A binder for this site on a YmaF family protein from Bacillota faces a problem of mixed chemistry. The strands and loops display aliphatic and aromatic side chains, which favor nonpolar company, alongside backbone groups and acidic residues, which give up their water only at a cost. A small helical protein has to accommodate both kinds of surface at once.

The target sequence, possibly one domain of the full protein, is: MAHTSLHVHDHTGLTTCNDEHCHIHPGVTTPPVPYGDNHYHEIIGQTTYQDGHYHSYRANTTLAAYLPNGYHTHYASFETSFADGHVHSIMGYVMPVKPEIE

The starting binder, 67 residues long, is: QNRFYMTAEELVDMAERWLRNAKRNKDFELARRAAREMFEMVREDFGDELDDEQYDRLLKAYEEAFN

Computed backbone of the complex, before any changes:
Amino acid sequence: MAHTSLHVHDHTGLTTCNDEHCHIHPGVTTPPVPYGDNHYHEIIGQTTYQDGHYHSYRANTTLAAYLPNGYHTHYASFETSFADGHVHSIMGYVMPVKPEIE
Amino acid sequence: QNRFYMTAEELVDMAERWLRNAKRNKDFELARRAAREMFEMVREDFGDELDDEQYDRLLKAYEEAFN
């Protein structure tokens, strides 16, 4: 069960550009959360400060989507917190990882 | 089976998105490094999974992000 070993995924990217601006959501996921014979992660954090504000977020990824050669990734699609009168969406796959086998 | 598998098209779409985000964010070095790593991983570890059109899309996205 190499994909459930200790690992994280880089999720860094851009939010949607709502209200004429975007933010970066920097960082990595939490470690894996087991779910049956698969797993998911949480994406928790704050965006970069842009246009005089920032947003927070907390959401789960999908279960792992597997790739050849022992890599896997996850999809996430969620909205940020409401701040400065709006929200942004964050969506996409996280950086694939090939966990070590032990 | 609870396992889900990505297609080659989805893989290229993912890589293109990472590269486009790096292009928009040229001053954020961590994101640019991660996008380069994504590109290299796809090219090196999944090259046999891509057809010529998919590979060309990947190369064009890289060129636009890092030229």
């Amino acid at each position: 069960m190499a994909h459930t070993s200790l690992h994280v995924h880089d999720h860094t990217g851009l939010t949607t550009c709502n209200d004429e601006h975007c933010h970066i959501h920097p960082g990595v996921t939490t470690p894996p959360v087991p779910y049956g014979d698969n797993h998911y992660h949480e994406i928790i954090g704050q965006t970069t400060y842009q246009d005089g504000h920032y947003h927070s977020y907390r959401a789960n990824t999908t279960l792992a989507a597997y790739l050849p050669n022992g890599y896997h990734t996850h999809y996430a699609s969620f909205e940020t917190s409401f701040a400065d009168g709006h929200v942004h969406s964050i969506m996409g796959y996280v950086m694939p990882v090939k966990p070590e086998i032990e | 089976q609870n396992r889900f598998y990505m297609t080659a098209e989805e893989l290229v779409d993912m890589a293109e998105r990472w590269l486009r985000n790096a292009k928009r964010n040229k001053d954020f070095e961590l994101a640019r490094r991660a996008a380069r790593e994504m590109f290299e991983m796809v090219r090196e570890d999944f090259g046999d999974e891509l057809d010529d059109e998919q590979y060309d899309r990947l190369l064009k996205a890289y060129e636009e992000a890092f030229n």

None of these binders has been made or assayed, so every structure and every effect on binding is computed rather than measured.

In the starting model, the binder's N-terminal loop lies along the target strand that carries Y66. Binder helix 1 and the loop after it reach from target Y93 toward L14 and I24, while helix 2 covers target Y71, M95 and P96. Each mutant is compared with the parent sequence, meaning the best design up to that point. Edits are always to the binder.

Problem: Is predicted binding to the target preserved in the F4P mutant?

Solution: Yes, it is essentially preserved. F4, in the N-terminal loop, holds target Y66 through a hydrogen bond between backbones. Proline keeps that bond and adds packing against target A65. Binder R3 gains a hydrogen bond to target Y66, while binder N25 and F28 lose some contact with the target's loops. The phenyl ring appears dispensable, but the edit offers no clear advantage and is not kept.

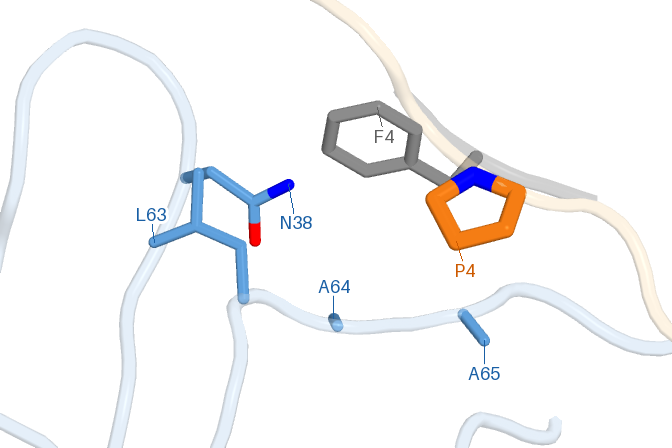
F4P near target N38, L63, A64 and A65, with the old side chain in gray, the new one in orange and target residues in blue. The close-ups each come from a single predicted structure, whose polar contacts are dashed; the discussion ignores those that don't recur across predictions.

Problem: In brief, what is the expected effect of R3K on binding?

Solution: It is expected to have little effect. R3 rests against target Y66, whereas lysine, with the same charge but no flat guanidinium group, finds no lasting partner. Elsewhere, binder R17 settles against target M91. The arginine's contact seems to contribute little, and the parent sequence stands.

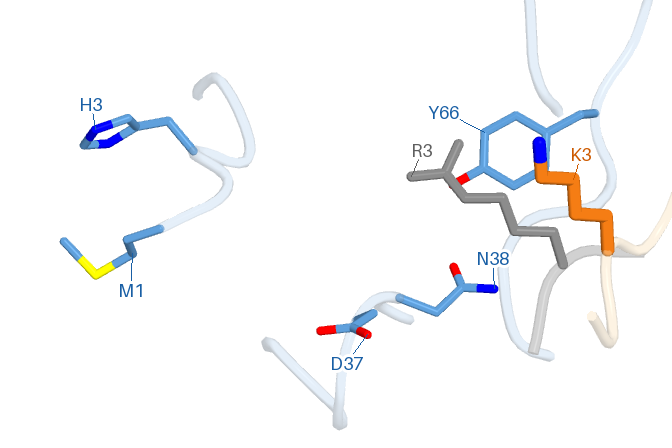
R3K with target M1, H3, D37, N38 and Y66.

Problem: Does M41N enhance predicted binding?

Solution: No, it reduces predicted binding. M41 extends from helix 2 onto the rings of target Y71 and P96. With asparagine, the binder cannot be placed on the target with confidence, so its new contacts are unknown. A short, polar amide is probably a poor cover for this nonpolar patch. M41 stays.

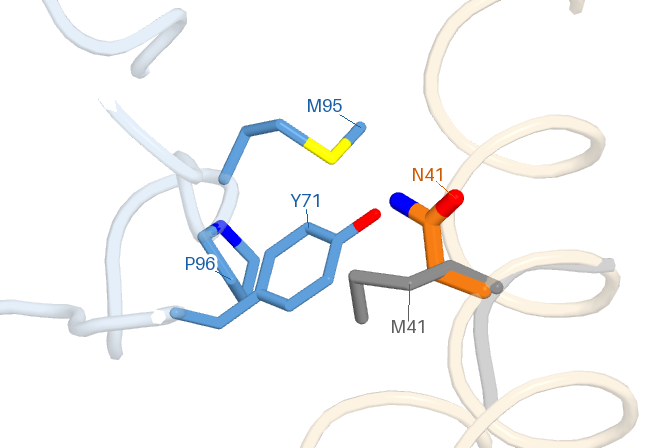
M41N, laid onto the parent's pose, with target Y71, M95 and P96.

Problem: If we make M6K, do we lose predicted affinity?

Solution: Yes, predicted affinity falls. M6, in the N-terminal loop, nestles among target A65, L67, T73 and Y93 while its backbone bonds to target Y66. The lysine mutant yields no reliable model of the complex. Lysine is about as long as methionine, so the likely trouble is its charge, which is costly to bury among these side chains. The edit is dropped.

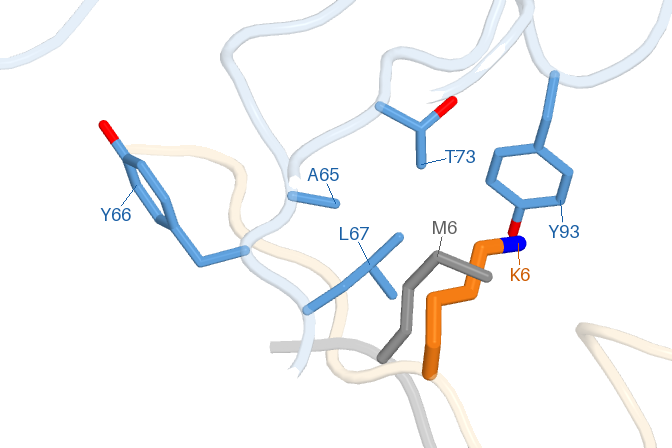
M6K among target A65, Y66, L67, T73 and Y93.

Problem: In which direction does R3M push predicted binding?

Solution: In neither; it stays about level. Methionine keeps the arginine's contact with target Y66 and also reaches target M1. Removing the charge and adding a contact make little net difference, which suggests that this loop position does not depend on a positive charge. The parent sequence is unchanged.

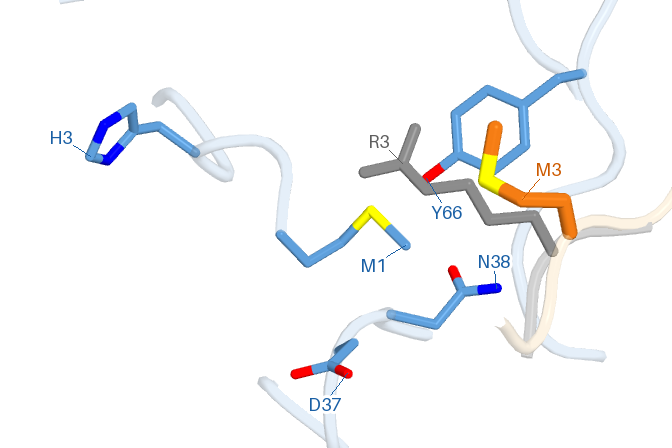
R3M with target M1, H3, D37, N38 and Y66.

Problem: Is predicted binding preserved when R17K and N21W are made together?

Solution: No, it is reduced. Both positions lie in helix 1, where R17 grazes target M91 and G92, and N21 sits against target L14. The mutant has no dependable bound structure. Tryptophan may be too bulky here, or lysine may replace arginine poorly, but the effects cannot be separated. Neither edit is kept.

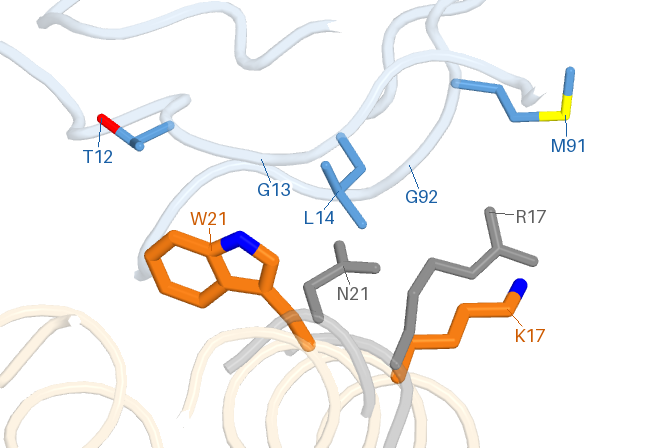
R17K and N21W near target T12, G13, L14, M91 and G92.

Problem: What is the expected effect of F4R on binding?

Solution: It is expected to enhance binding greatly. Arginine retains the backbone hydrogen bond that F4 makes with target Y66, packs against target A65 and adds a hydrogen bond to target Y93. Proline also reaches A65 without a clear benefit, so the bond to Y93 is the more plausible source of the gain. A long side chain with a polar tip can offer what a phenyl ring cannot. F4R enters the parent sequence.

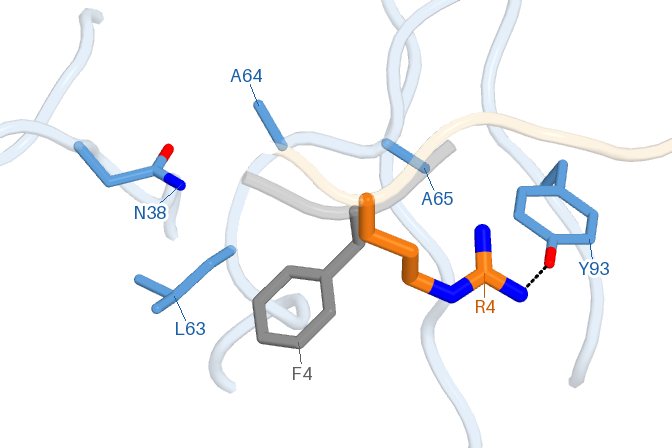
F4R with target N38, L63, A64, A65 and Y93.

Problem: Does the N25K mutant bind better in the prediction?

Solution: No, its predicted binding is weaker. N25, in the loop between the helices, touches target I24, while lysine lies against target L14 and C22 instead. Binder R24 loses target L14 as binder F28 picks it up, and binder E37 ends up close to the similarly charged target D10. The rearrangement or the repulsion could be responsible. N25 is retained.

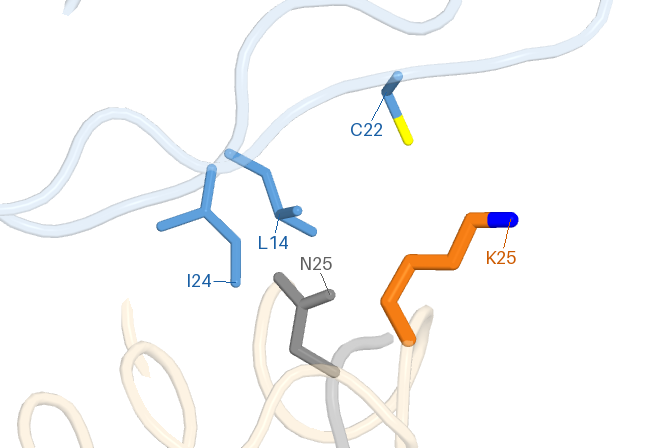
N25K with target L14, C22 and I24.

Problem: Does E37R cost predicted affinity?

Solution: No, predicted affinity rises. E37, in helix 2, only brushes target M95, and arginine makes no persistent contact in this model, so direct contacts do not explain the gain. Electrostatics may, since reversing the charge removes an acid that can approach target D10 and supplies an attractive partner. E37R is carried forward.

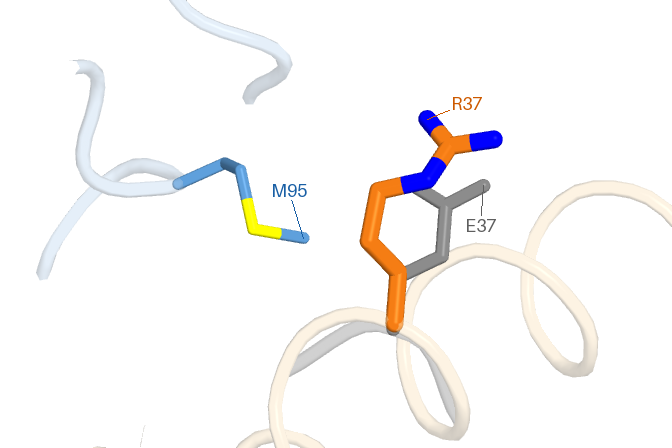
E37R beside target M95.

Problem: Which way does Y5I move predicted binding?

Solution: Sharply downward. Y5, in the N-terminal loop, lies against target Y66, which the smaller isoleucine hardly reaches. Binder W18 also loses contact with target H11 and T12, although binder R4 gains packing on target A65 and binder R37 on target M95. Lost ring-to-ring packing may contribute in this parent sequence, but the distant changes leave the cause uncertain. Y5 stays.

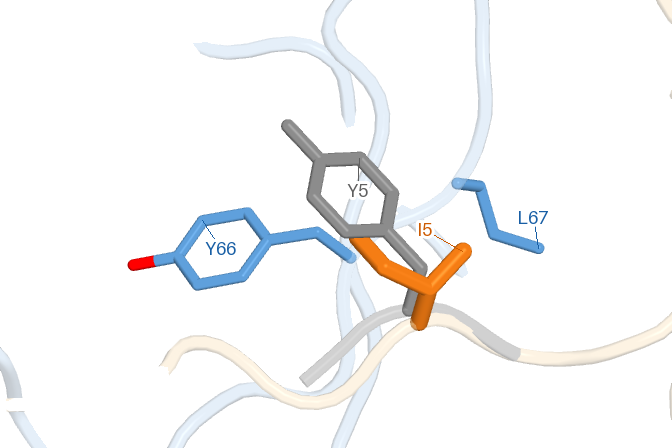
Y5I with target Y66 and L67.

Problem: Is predicted binding preserved in the mutant carrying N21L and A31L?

Solution: No, it is greatly reduced. In the parent sequence, N21 of helix 1 skims target G13 and L14, and A31 of helix 2 skims target T12. With both leucines, no trustworthy pose emerges. Extra bulk may crowd this target loop or disturb the binder's own helices, though neither edit can be blamed individually. Both are discarded.

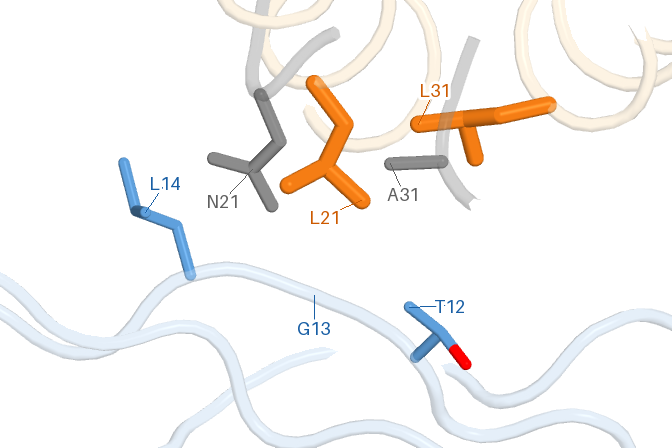
N21L and A31L near target T12, G13 and L14.

Problem: What should we expect R3I to do to binding?

Solution: It is expected to diminish binding greatly. Isoleucine touches target Y66 just as arginine does. The differences lie elsewhere: binder M6 loses target A65, which binder R4 now contacts, and binder L11 loses target L67. Since lysine and methionine are tolerated in an earlier parent, isoleucine's branching next to the backbone may be shifting the loop, though the contacts do not establish this. R3 remains.

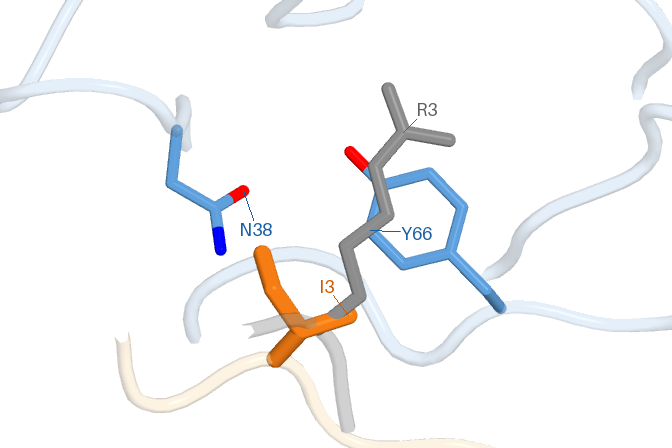
R3I with target N38 and Y66.

Problem: Does F28V improve modelled binding?

Solution: No, modelled binding declines. From the loop between the helices, F28 spreads across target T12, I24 and P26, whereas valine reaches only I24. Both side chains are hydrophobic, so the loss probably reflects the reach and broad face of the ring. The parent sequence keeps F28.

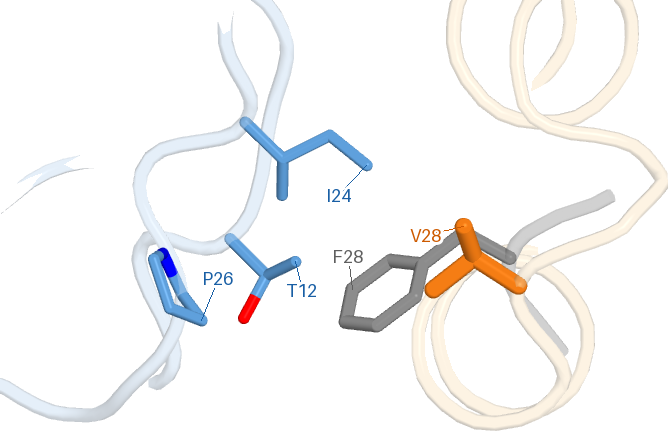
F28V with target T12, I24 and P26.

Problem: If we make M6L and W18R together, do we lose predicted affinity?

Solution: No, we gain predicted affinity. Leucine keeps methionine's packing with target A65, L67, T73 and Y93, and its backbone bond to target Y66. In helix 1, W18 lies against target D10, H11, T12, V94 and M95 and hydrogen-bonds to the backbone of target Y93. Arginine gives up that packing, keeps the hydrogen bond and adds one to the backbone of target T12, a role that suits its donor-rich tip.

Nearby, binder F28 leaves target T12 and gains L14 and C22, while binder L30 takes over T12. Binder R24 and N25 lose their contacts with target L14 and I24, respectively. The gain belongs to the pair of edits, as neither is tried alone, and both join the parent sequence.

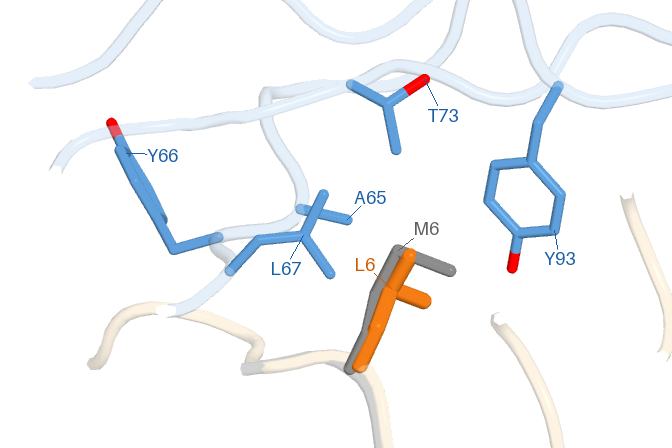
M6L among target A65, Y66, L67, T73 and Y93.

Problem: In which direction does L6Q push predicted binding?

Solution: Steeply downward. L6 fills the space among target A65, L67, T73 and Y93, and the glutamine mutant gives no convincing bound arrangement. Glutamine is uncharged yet fares poorly, as lysine does, while methionine and leucine both fit. Polarity in general is therefore the likely problem in this pocket. L6 is retained.

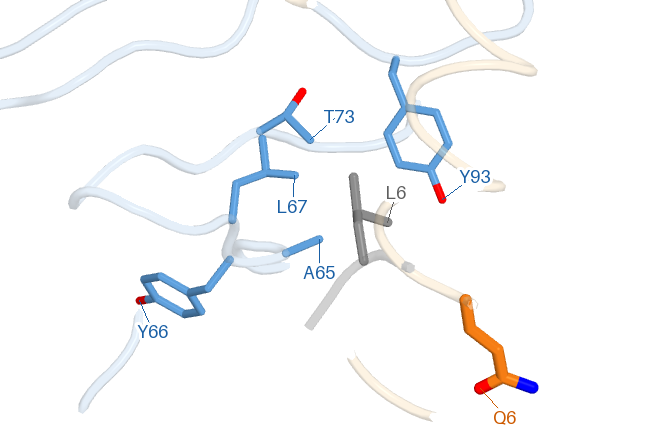
L6Q, laid onto the parent's pose, with target A65, Y66, L67, T73 and Y93.

Problem: Does predicted binding survive R3P?

Solution: Yes, it is essentially unchanged. Proline rests on target Y66 as arginine does, and binder M41 trades target M95 for Y71. This loop position evidently accepts quite different side chains, which makes isoleucine's poor showing in an earlier parent look like a particular case. The edit is not adopted.

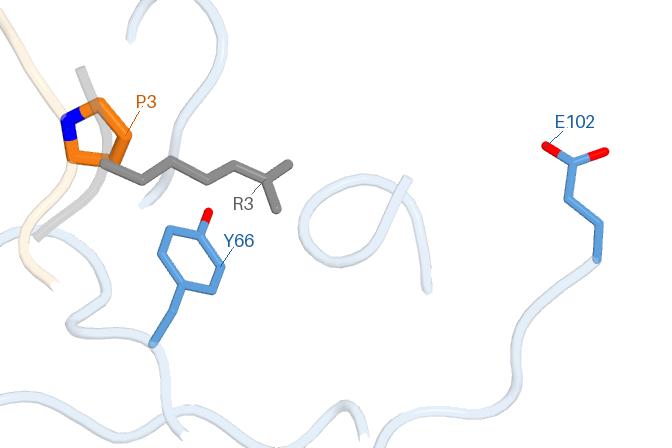
R3P with target Y66 and E102.

Problem: What is the expected effect of N21M on binding?

Solution: It is expected to have no appreciable effect. N21 makes only glancing contact with target L14, and the longer, nonpolar methionine packs against it. Meanwhile, binder D45 loses its hydrogen bond to target Y71, so the changes may offset each other. This position in helix 1 can evidently take a larger side chain, at least a flexible one. N21 stays.

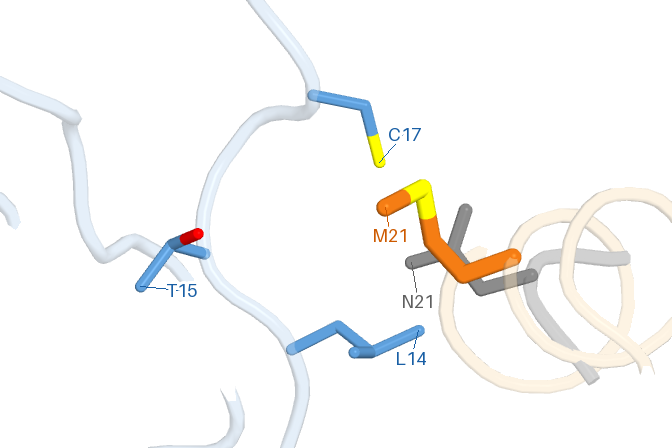
N21M near target L14, T15 and C17.

Problem: Does Y5L enhance predicted binding?

Solution: No, predicted binding is about the same. Leucine keeps little of the tyrosine's contact with target Y66. Binder R18 loses its bond to the backbone of target T12, and binder M41 moves from target M95 to Y71. This parent sequence seems able to spare the aromatic ring, but with nothing gained, the edit is set aside.

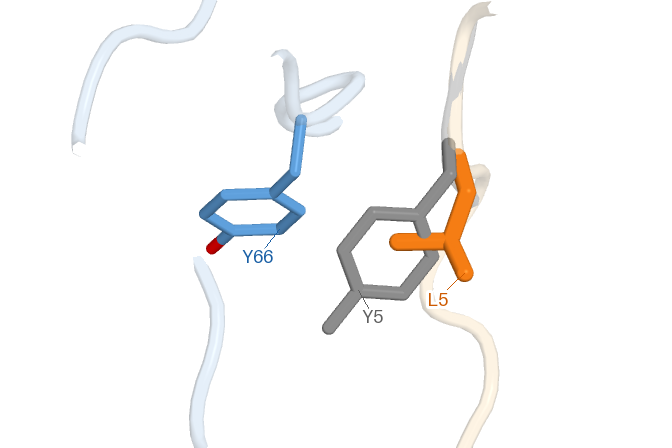
Y5L beside target Y66.

Problem: If we make Y5I in the present parent sequence, do we lose predicted affinity?

Solution: No, predicted affinity is roughly maintained. Isoleucine again scarcely meets target Y66, where tyrosine packs, and binder M41 gains contact with target Y71. The same edit is very costly in the prediction before M6L and W18R are introduced. Lost packing on Y66 is common to both cases and cannot explain the difference, so the outcome appears to depend on the surrounding sequence. Y5 is kept.

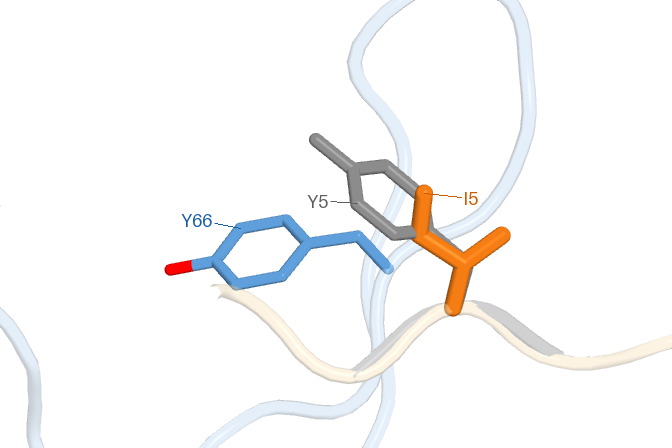
Y5I beside target Y66.

The best design overall carries F4R, M6L, W18R and E37R, and its sequence is: QNRRYLTAEELVDMAERRLRNAKRNKDFELARRAARRMFEMVREDFGDELDDEQYDRLLKAYEEAFN

It is predicted to bind far better than the starting design, and its interface is modelled with confidence. In this model, binder R37 forms a salt bridge with target D10, supporting the electrostatic reading of that edit. Binder R4 keeps its backbone bond to target Y66, but its bond to target Y93 is absent, so that explanation remains tentative.

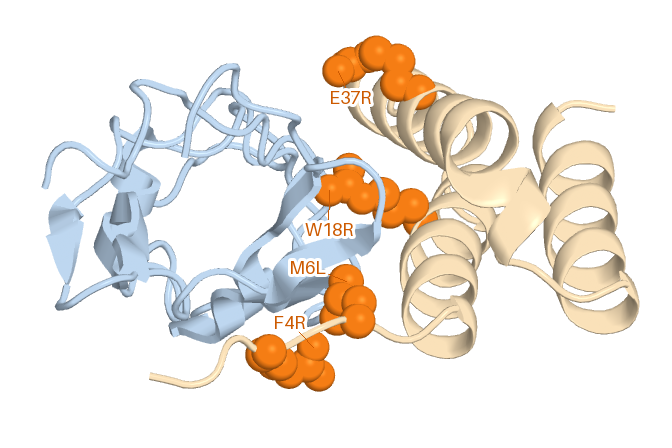
The final complex, with the target in pale blue, the binder in pale orange and side chains that differ from the start as orange spheres.

For this target, the predictions favor a binder whose N-terminal loop pairs with the backbone of target Y66 through positions 4 and 6, with arginine at 4 and leucine or methionine at 6. They also favor a broad ring at binder position 28 against the target loops around L14 and I24, and a long nonpolar side chain at 41 over target P96. Binder F46 and D45, though never varied, supply packing around target L67 and a hydrogen bond to target Y71. Near target D10, arginine is preferred to glutamate at binder position 37, and arginine at 18, assessed only together with L6, bonds to the backbone of target T12 and Y93.

The predictions disfavor polar side chains at binder positions 6 and 41, a smaller one at 28, lysine at 25, and the pairs R17K with N21W and N21L with A31L. Positions 3 and 5 are more forgiving, but isoleucine can be costly at either, so an edit there is best judged in the sequence that will carry it.